Designing a minibinder against a TIGR02444 family protein

The target is a TIGR02444 family protein from Alteromonadaceae.

Target sequence: MTSAPELTPALFWQHSLAVYAKPGVASACLTLQDDYQVNVNLLLFYQWCYCNQVRVRPSLNNALNTVISQTDAAIQAHREVRRKAKGTSNYEQLKQDELSLEAAQQAALVEAYHHRLPEPEGEREIEQLGIESLYHWLALPTTTETTTLINTVLKA

Starting binder sequence: MSIEELERELESLFEEIERLIREQLKSGLAKEVNIKYYFKLLKRMKSLREETREDREKMSPEDFKKDLEEYIEKARRQLERVKMTIREEREAAQ

A model of the two together, with the target as the first chain:
């Protein structure tokens, strides 16, 4: 059994910044977020798994989605507060608070990775992470547009 | 356009998207992988209707009008994406 790669919140944040800097990735992530309601931290976590040949087993995927369901509403509510505060003295502090919430969500995803359940004995094959899995996991339609967007991010 | 006209336009777009999705789901031609996308959209539109009702009471008319115009443009893009998804499902069924 191959050892899983190490991941820390700092490494995941650094990975995310590097991926985002690649051509077209920031734009693809914004489209997926704004028009397809994709959580970008989750997408970037899947992309990290793809790059590192880490399988996203059902137990891990359930834990990742639990993190999102527990954390994302607070981030979305905070973004709305920040948006409405544009032009006020609070705006810069609200931006920094939002970044802290994003970093906490990433740290929670990393924690779920570290506490993942072992694969049950008798499971013979789990498909490697690929584009077909992402359509399902991110609730994306199978179209030319989404295929282009996912490939831009996944193969950055 | 007035706020009332923008609200009617947005609701008309939501109704068309919902009609297309429900018709496609009933047809049996929807790809299994796309079913989650369709239900996610239905849920999102329900949330947006609630959110805009609250925003109407909380925002200046000028800011609310800008938000409505933005939501209308997003809904138009979403309508085209739903049409494209359905077209590709029907073509794959041929």
């Amino acid at each position: 059994m191959t050892s899983a790669p190490e991941l820390t919140p700092a490494l995941f944040w650094q990975h995310s910044l590097a991926v985002y800097a690649k051509p077209g990735v920031a734009s693809a992530c914004l489209t997926l977020q704004d028009d397809y309601q994709v959580n970008v931290n989750l997408l970037l976590f899947y992309q990290w798994c793809y790059c590192n040949q880490v399988r996203v087993r059902p137990s891990l995927n359930n834990a990742l989605n639990t993190v999102i369901s527990q954390t994302d509403a607070a981030i979305q509510a905070h973004r709305e507060v920040r948006r409405k505060a544009k032009g006020t003295s609070n705006y810069e502090q609200l931006k920094q608070d939002e970044l802290s919430l994003e970093a906490a969500q990433q740290a929670a995803l990393v924690e779920a990775y570290h506490h993942r359940l072992p694969e049950p004995e008798g499971e013979r094959e789990i498909e490697q992470l690929g584009i077909e899995s992402l359509y399902h996991w991110l609730a994306l339609p199978t179209t030319t547009e989404t295929t282009t967007l996912i490939n831009t991010v996944l193969k950055a | 356009m007035s706020i009332e006209e923008l609200e009617r336009e947005l609701e008309s777009l939501f109704e068309e998207i919902e009609r297309l999705i429900r018709e496609q789901l009933k047809s049996g031609l929807a790809k299994e992988v796309n079913i989650k996308y369709y239900f996610k959209l239905l849920k999102r539109m329900k949330s947006l209707r609630e959110e805009t009702r609250e925003d109407r009471e909380k925002m200046s008319p000028e800011d609310f009008k800008k938000d409505l115009e933005e939501y209308i443009e997003k809904a138009r893009r979403q309508l085209e994406r739903v049409k494209m998804t359905i077209r590709e499902e029907r073509e794959a069924a041929q």

All structures here are computed, and so is every verdict on whether a swap helps, harms or preserves binding; nothing is measured.

Step 1. Binder K40, in helix 2, hydrogen-bonds to the backbone of target Y36 and L138 and rests against target Q37 and A139. Is the K40Y variant expected to keep, gain or lose binding? Result: Likely to lose binding, by a large margin. No reliable bound structure emerges. Lysine's slender chain and charged tip suit a cluster of backbone oxygens, and a rigid tyrosine ring probably cannot reach them in the same way. The starting design remains the parent sequence.

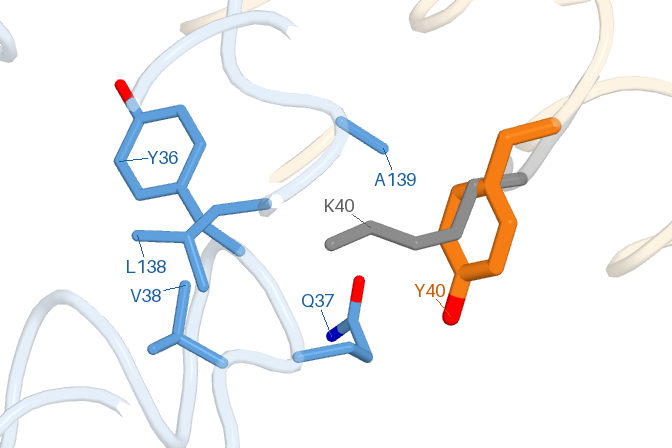
K40Y beside target Y36, Q37, L138 and A139, with the old side chain gray, the new one orange and the target's residues blue. Each close-up shows one of several predicted models, with close polar atoms joined by dashes; some don't hold up in repeat predictions, and the text doesn't count them.

Step 2. Binder E88, in helix 3, lies against target T143. Say we engineer E88K into the binder. Is the prediction a gain, a loss or no real change? Result: No real change. K88 hydrogen-bonds to the backbone of target T142 instead. These threonines are polar but uncharged, which may explain why either charge is tolerated. The swap is not kept.

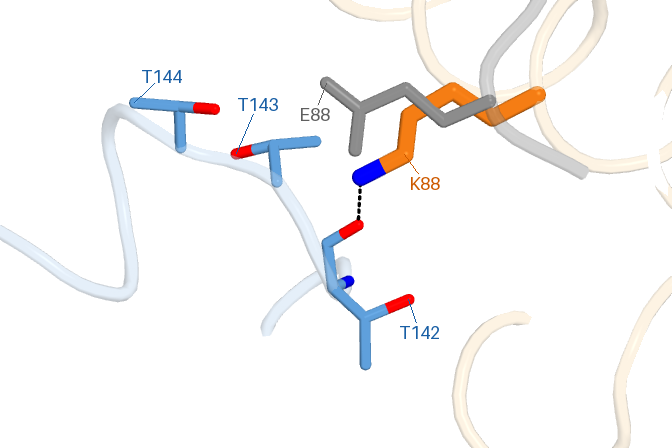
E88K near target T142, T143 and T144.

Step 3. Binder K40 bonds to the backbone of target Y36 and L138, R44 leans on target Q37 a turn further along helix 2, and E88 meets target T143. What does K40R+R44E+E88M do to predicted binding? Result: It weakens it severely. The complex cannot be modelled with confidence, so the parent sequence stays. A bulkier tip at position 40 or the reversed charge at 44 could be responsible, but the swaps cannot be judged separately here.

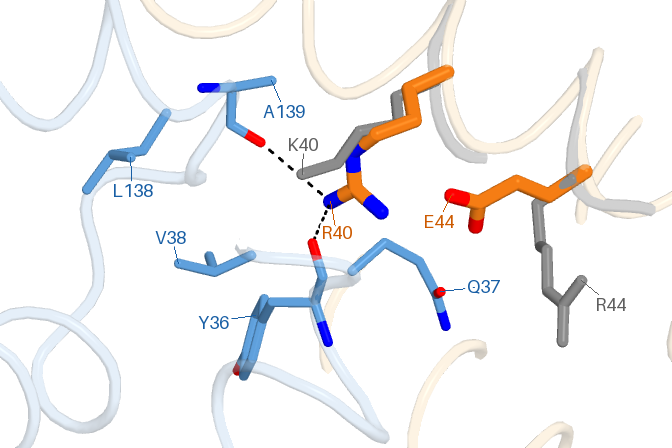
The K40R and R44E swaps with target Y36, Q37, L138 and A139.

Step 4. The same binder residues, facing target Y36, Q37, L138, A139 and T143, change again. Is modelled binding diminished in the K40R+R44N+E88Q variant? Result: Yes, greatly diminished. The binder again has no dependable placement, and the swaps are dropped. Neutral amides at 44 and 88 bring no rescue. Suspicion falls on the shared K40R, although both variants also give up R44 and E88.

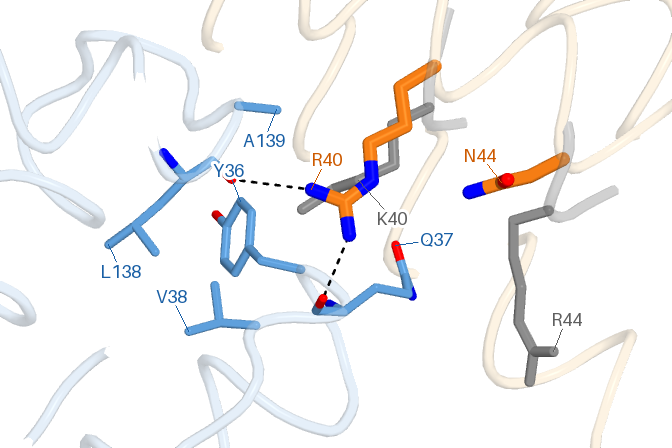
The K40R and R44N swaps with target Y36, Q37, L138 and A139.

Step 5. Binder Y37 packs against target Y36, L140 and P141, and R44 against target Q37. In helix 3, binder R81 lies along target D35 and Y36, forms salt bridges with D35 and E145, and hydrogen-bonds to Y36. Should Y37M+R44T+R81L keep, gain or lose predicted binding? Result: Likely to lose it, and heavily. No trustworthy complex is obtained, and the parent sequence stands. Leucine cannot pair with acids and methionine lacks a flat ring, so both are plausible causes, but no swap is tested alone.

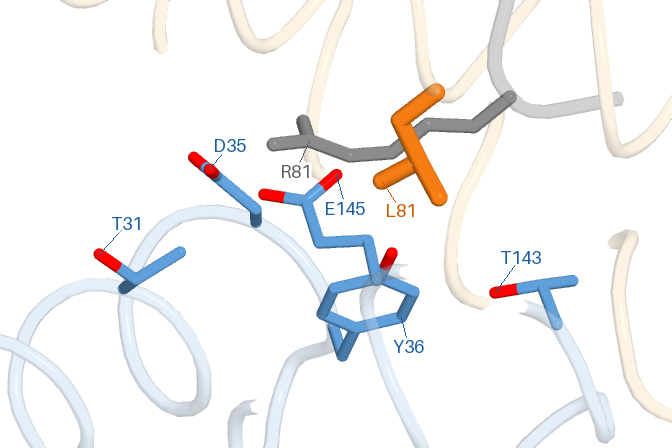
R81L amid target D35, Y36 and E145.

Step 6. Binder Y37 sits on target Y36, L140 and P141, while E51 and T52, further along helix 2, make no lasting target contact. Say we introduce Y37W+E51I+T52V. Does the model show a gain, a loss or no real change? Result: Gain, and this variant becomes the parent sequence. W37 keeps the tyrosine's partners and adds target A139, I51 grazes target E80, and V52 stays out of contact. Elsewhere, binder K31 gains a hydrogen bond to target T142 and K40 to the backbone of target A139, while R77 loses its salt bridge to target D35 and E88 its packing on target T143. A broader ring may cover this largely nonpolar patch better, and removing an acid near target E80 may ease repulsion, but the credit belongs to the set.

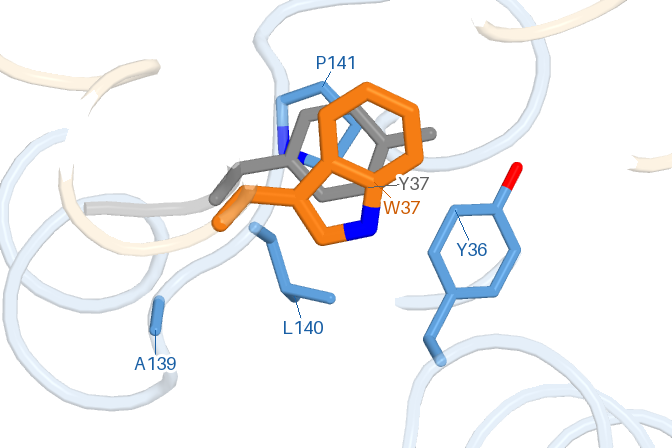
Y37W against target Y36, A139, L140 and P141.

Step 7. Binder R44 rests on target Q37. In helix 3, binder D67 forms a salt bridge with target R83, and T85 brushes target P141 and T143. What is R44A+D67S+T85V expected to do to binding? Result: It weakens it. V85 packs against target P141, but the short A44 and S67 make no steady contact with the target. Their lost interactions probably outweigh anything the valine adds, and the set is discarded.

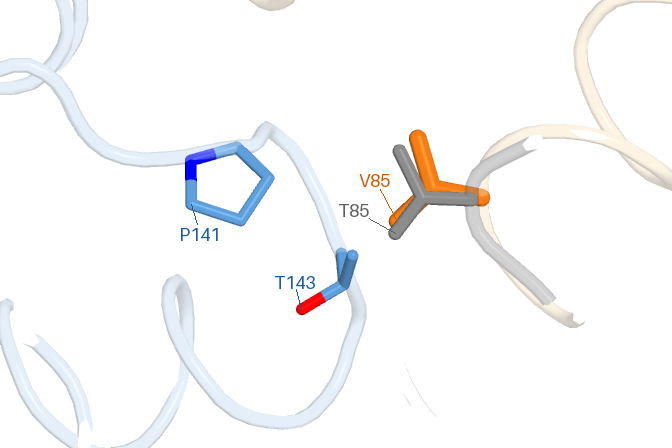
T85V next to target P141 and T143.

Step 8. Now only binder D67, the salt-bridge partner of target R83, changes. Is predicted binding diminished in the D67Q variant? Result: Yes, diminished. Glutamine is polar but neutral, and it makes no persistent target contact. Losing touch with R83, with nothing in return, is the likely cost and may also contribute in step 7. D67 stays.

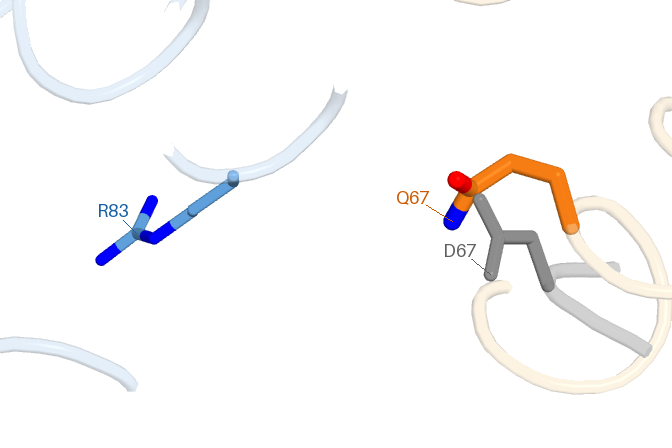
D67Q opposite target R83.

Step 9. In the parent sequence, binder R77 in helix 3 only skims target D35. Is R77H expected to keep, gain or lose binding? Result: Likely to lose binding, so R77 stays. H77 has no stable target contact. So faint a lost contact hardly explains the drop, though a long, positive side chain may suit the acidic D35 better than a shorter, mostly neutral one.

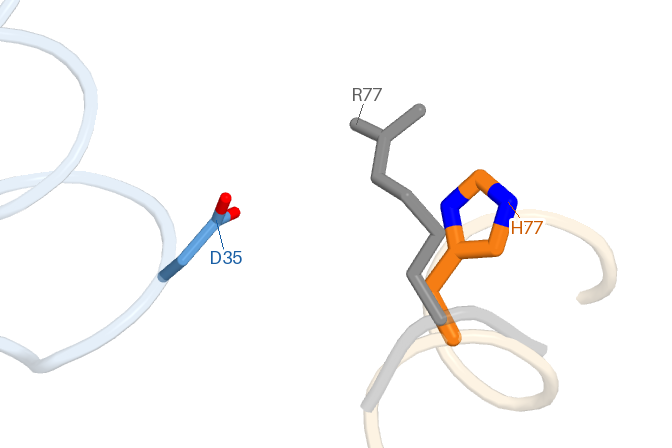
R77H near target D35.

Step 10. Binder K58, in helix 2, has no regular contact with the target. Say we reverse its charge with K58E. Is the computed outcome a gain, a loss or no real change? Result: Gain. E58 forms a salt bridge with target K84. The swap probably turns an unfavorable meeting of like charges into an attraction, showing that a position without contacts can still be useful. It joins the parent sequence.

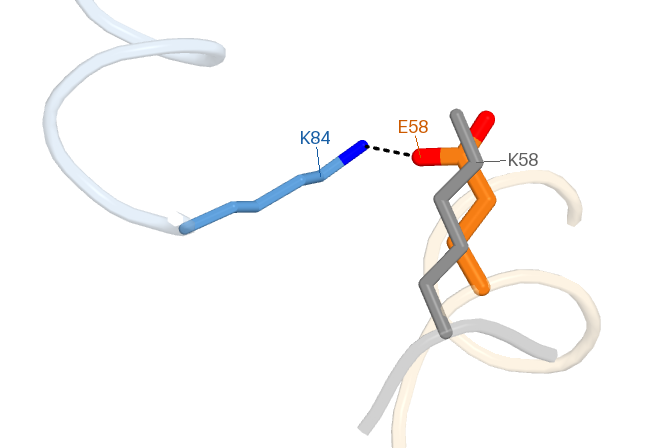
K58E alongside target K84.

Step 11. Binder K40 now hydrogen-bonds to the backbone of target Y36, Q37, L138 and A139, and packs against Q37 and A139. What does K40R alone do to predicted binding? Result: It weakens it sharply and is not kept. R40 still bonds to the backbone of target Y36, Q37 and L138 but loses A139, and binder W37 slips off target L140. The charge is unchanged, so shape is the likely problem: the site seems to fit lysine's compact tip better than either arginine's broad one or a tyrosine ring. This swap could be enough to account for steps 3 and 4.

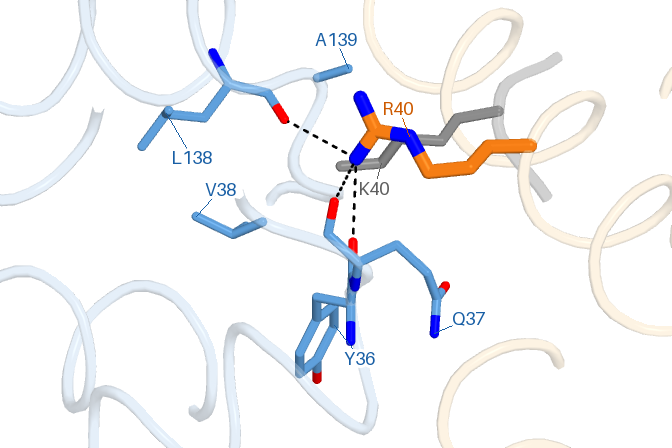
K40R among target Y36, Q37, L138 and A139.

Step 12. Binder Q78, in helix 3, hydrogen-bonds to the backbone of target D35. Is modelled binding diminished in the Q78W variant? Result: No; it is enhanced, and the parent sequence takes on W78. The tryptophan bonds to the backbone of target D34 and packs against D35. Binder N34 gains a hydrogen bond to target T142, W37 bonds to target Q37, and R77 settles against target D35, although W37 loses its packing on target L140 and R81 its hydrogen bond to target Y36. Tryptophan probably helps by offering a wide packing surface while still donating a hydrogen bond.

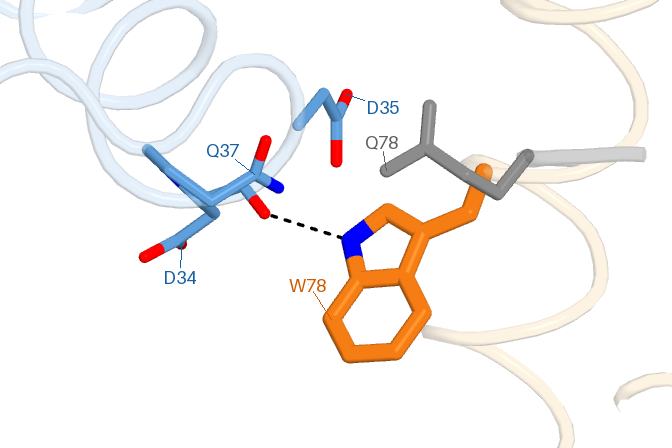
Q78W with target D34, D35 and Q37.

Step 13. Binder R77 now both packs against target D35 and forms a salt bridge with it. Should R77K keep, gain or lose predicted binding? Result: Likely to keep it. K77 preserves the packing without the salt bridge. Taken with the histidine result, this suggests that length and positive charge matter more than that particular bond. With no clear gain, R77 is retained.

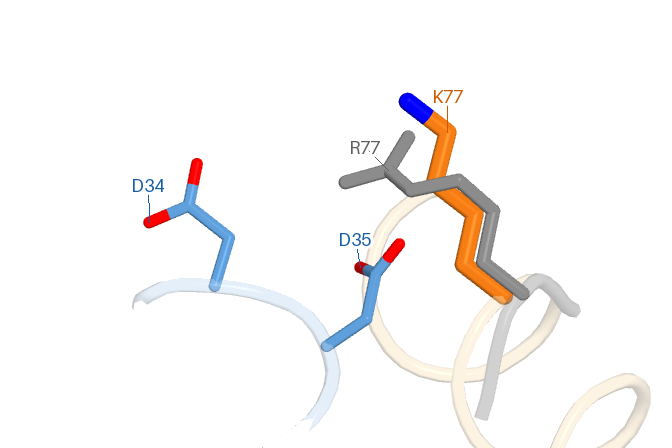
R77K beside target D34 and D35.

Step 14. Binder K31, in a loop, makes only glancing contact with target T142. Say we build in K31E. Is a gain, a loss or no real change predicted? Result: No real change. E31 hydrogen-bonds to target T142, but an exposed bond like this may be worth little more than the bonds to water it replaces. The parent sequence keeps K31.

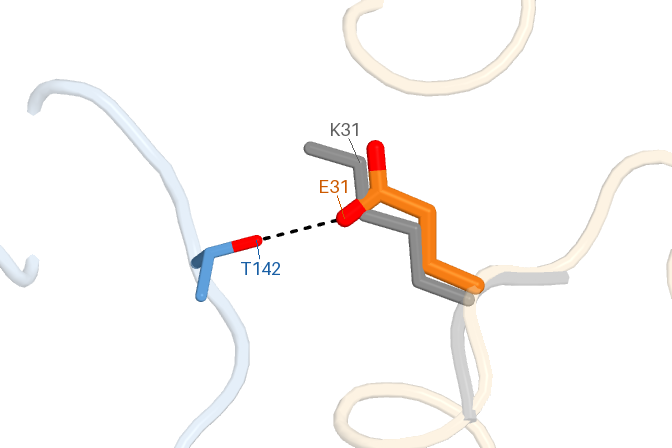
K31E next to target T142.

Step 15. Binder D67 still forms its salt bridge with target R83. What does D67H do to computed binding? Result: Nothing notable; binding holds steady, and the swap is not adopted. H67 just touches target R83, binder D55 loses its own salt bridge to R83, and binder M59 comes to rest on target K84. That new packing may compensate, and the parent sequence has changed since step 8, but the contacts do not fully explain why histidine is tolerated where glutamine is not.

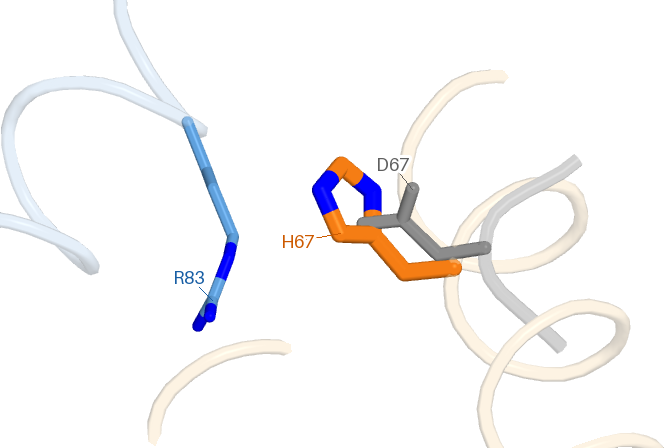
D67H facing target R83.

The best design overall carries Y37W+E51I+T52V+K58E+Q78W. It is predicted to bind far better than the starting design, with a confidently modelled interface.

Final binder sequence: MSIEELERELESLFEEIERLIREQLKSGLAKEVNIKWYFKLLKRMKSLREIVREDREEMSPEDFKKDLEEYIEKARRWLERVKMTIREEREAAQ

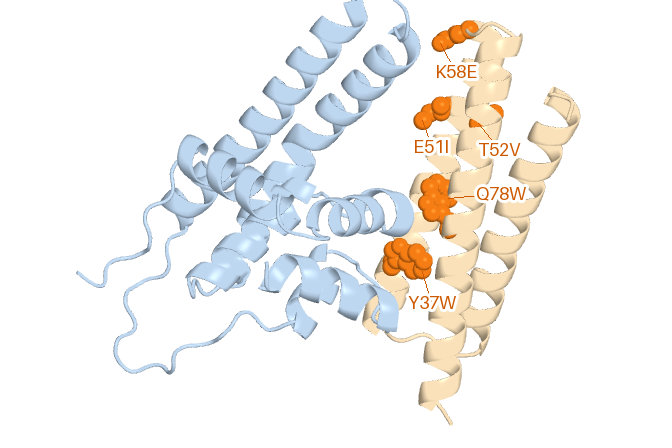
The whole final complex, with the target pale blue, the binder pale orange and the side chains that differ from the start as orange spheres.

The predictions favor, above all, lysine at binder position 40, bonding to the backbone of target Y36, Q37, L138 and A139. Around it they favor tryptophan at binder 78, against target D34 and D35, and an aromatic ring at binder 37, over target Y36 and P141, where tryptophan enters together with I51 and V52. Binder V33, N34 and K36 also hold the target's stretch from Y135 to T142, though they are never varied.

Matching charges is favored on either side. The target's acidic D35 and E145 pair with binder R81, and D35 appears to suit arginine or lysine at binder 77. The target's basic R83 and K84 pair with binder E54, D55, E58 and D67, with glutamate at 58 giving a predicted gain on its own. Binder positions 31 and 88 tolerate either charge.

The predictions argue against arginine or tyrosine at binder 40, glutamine at 67 and histidine at 77. Replacing binder R44 or R81 also calls for caution, although those swaps appear only in combinations.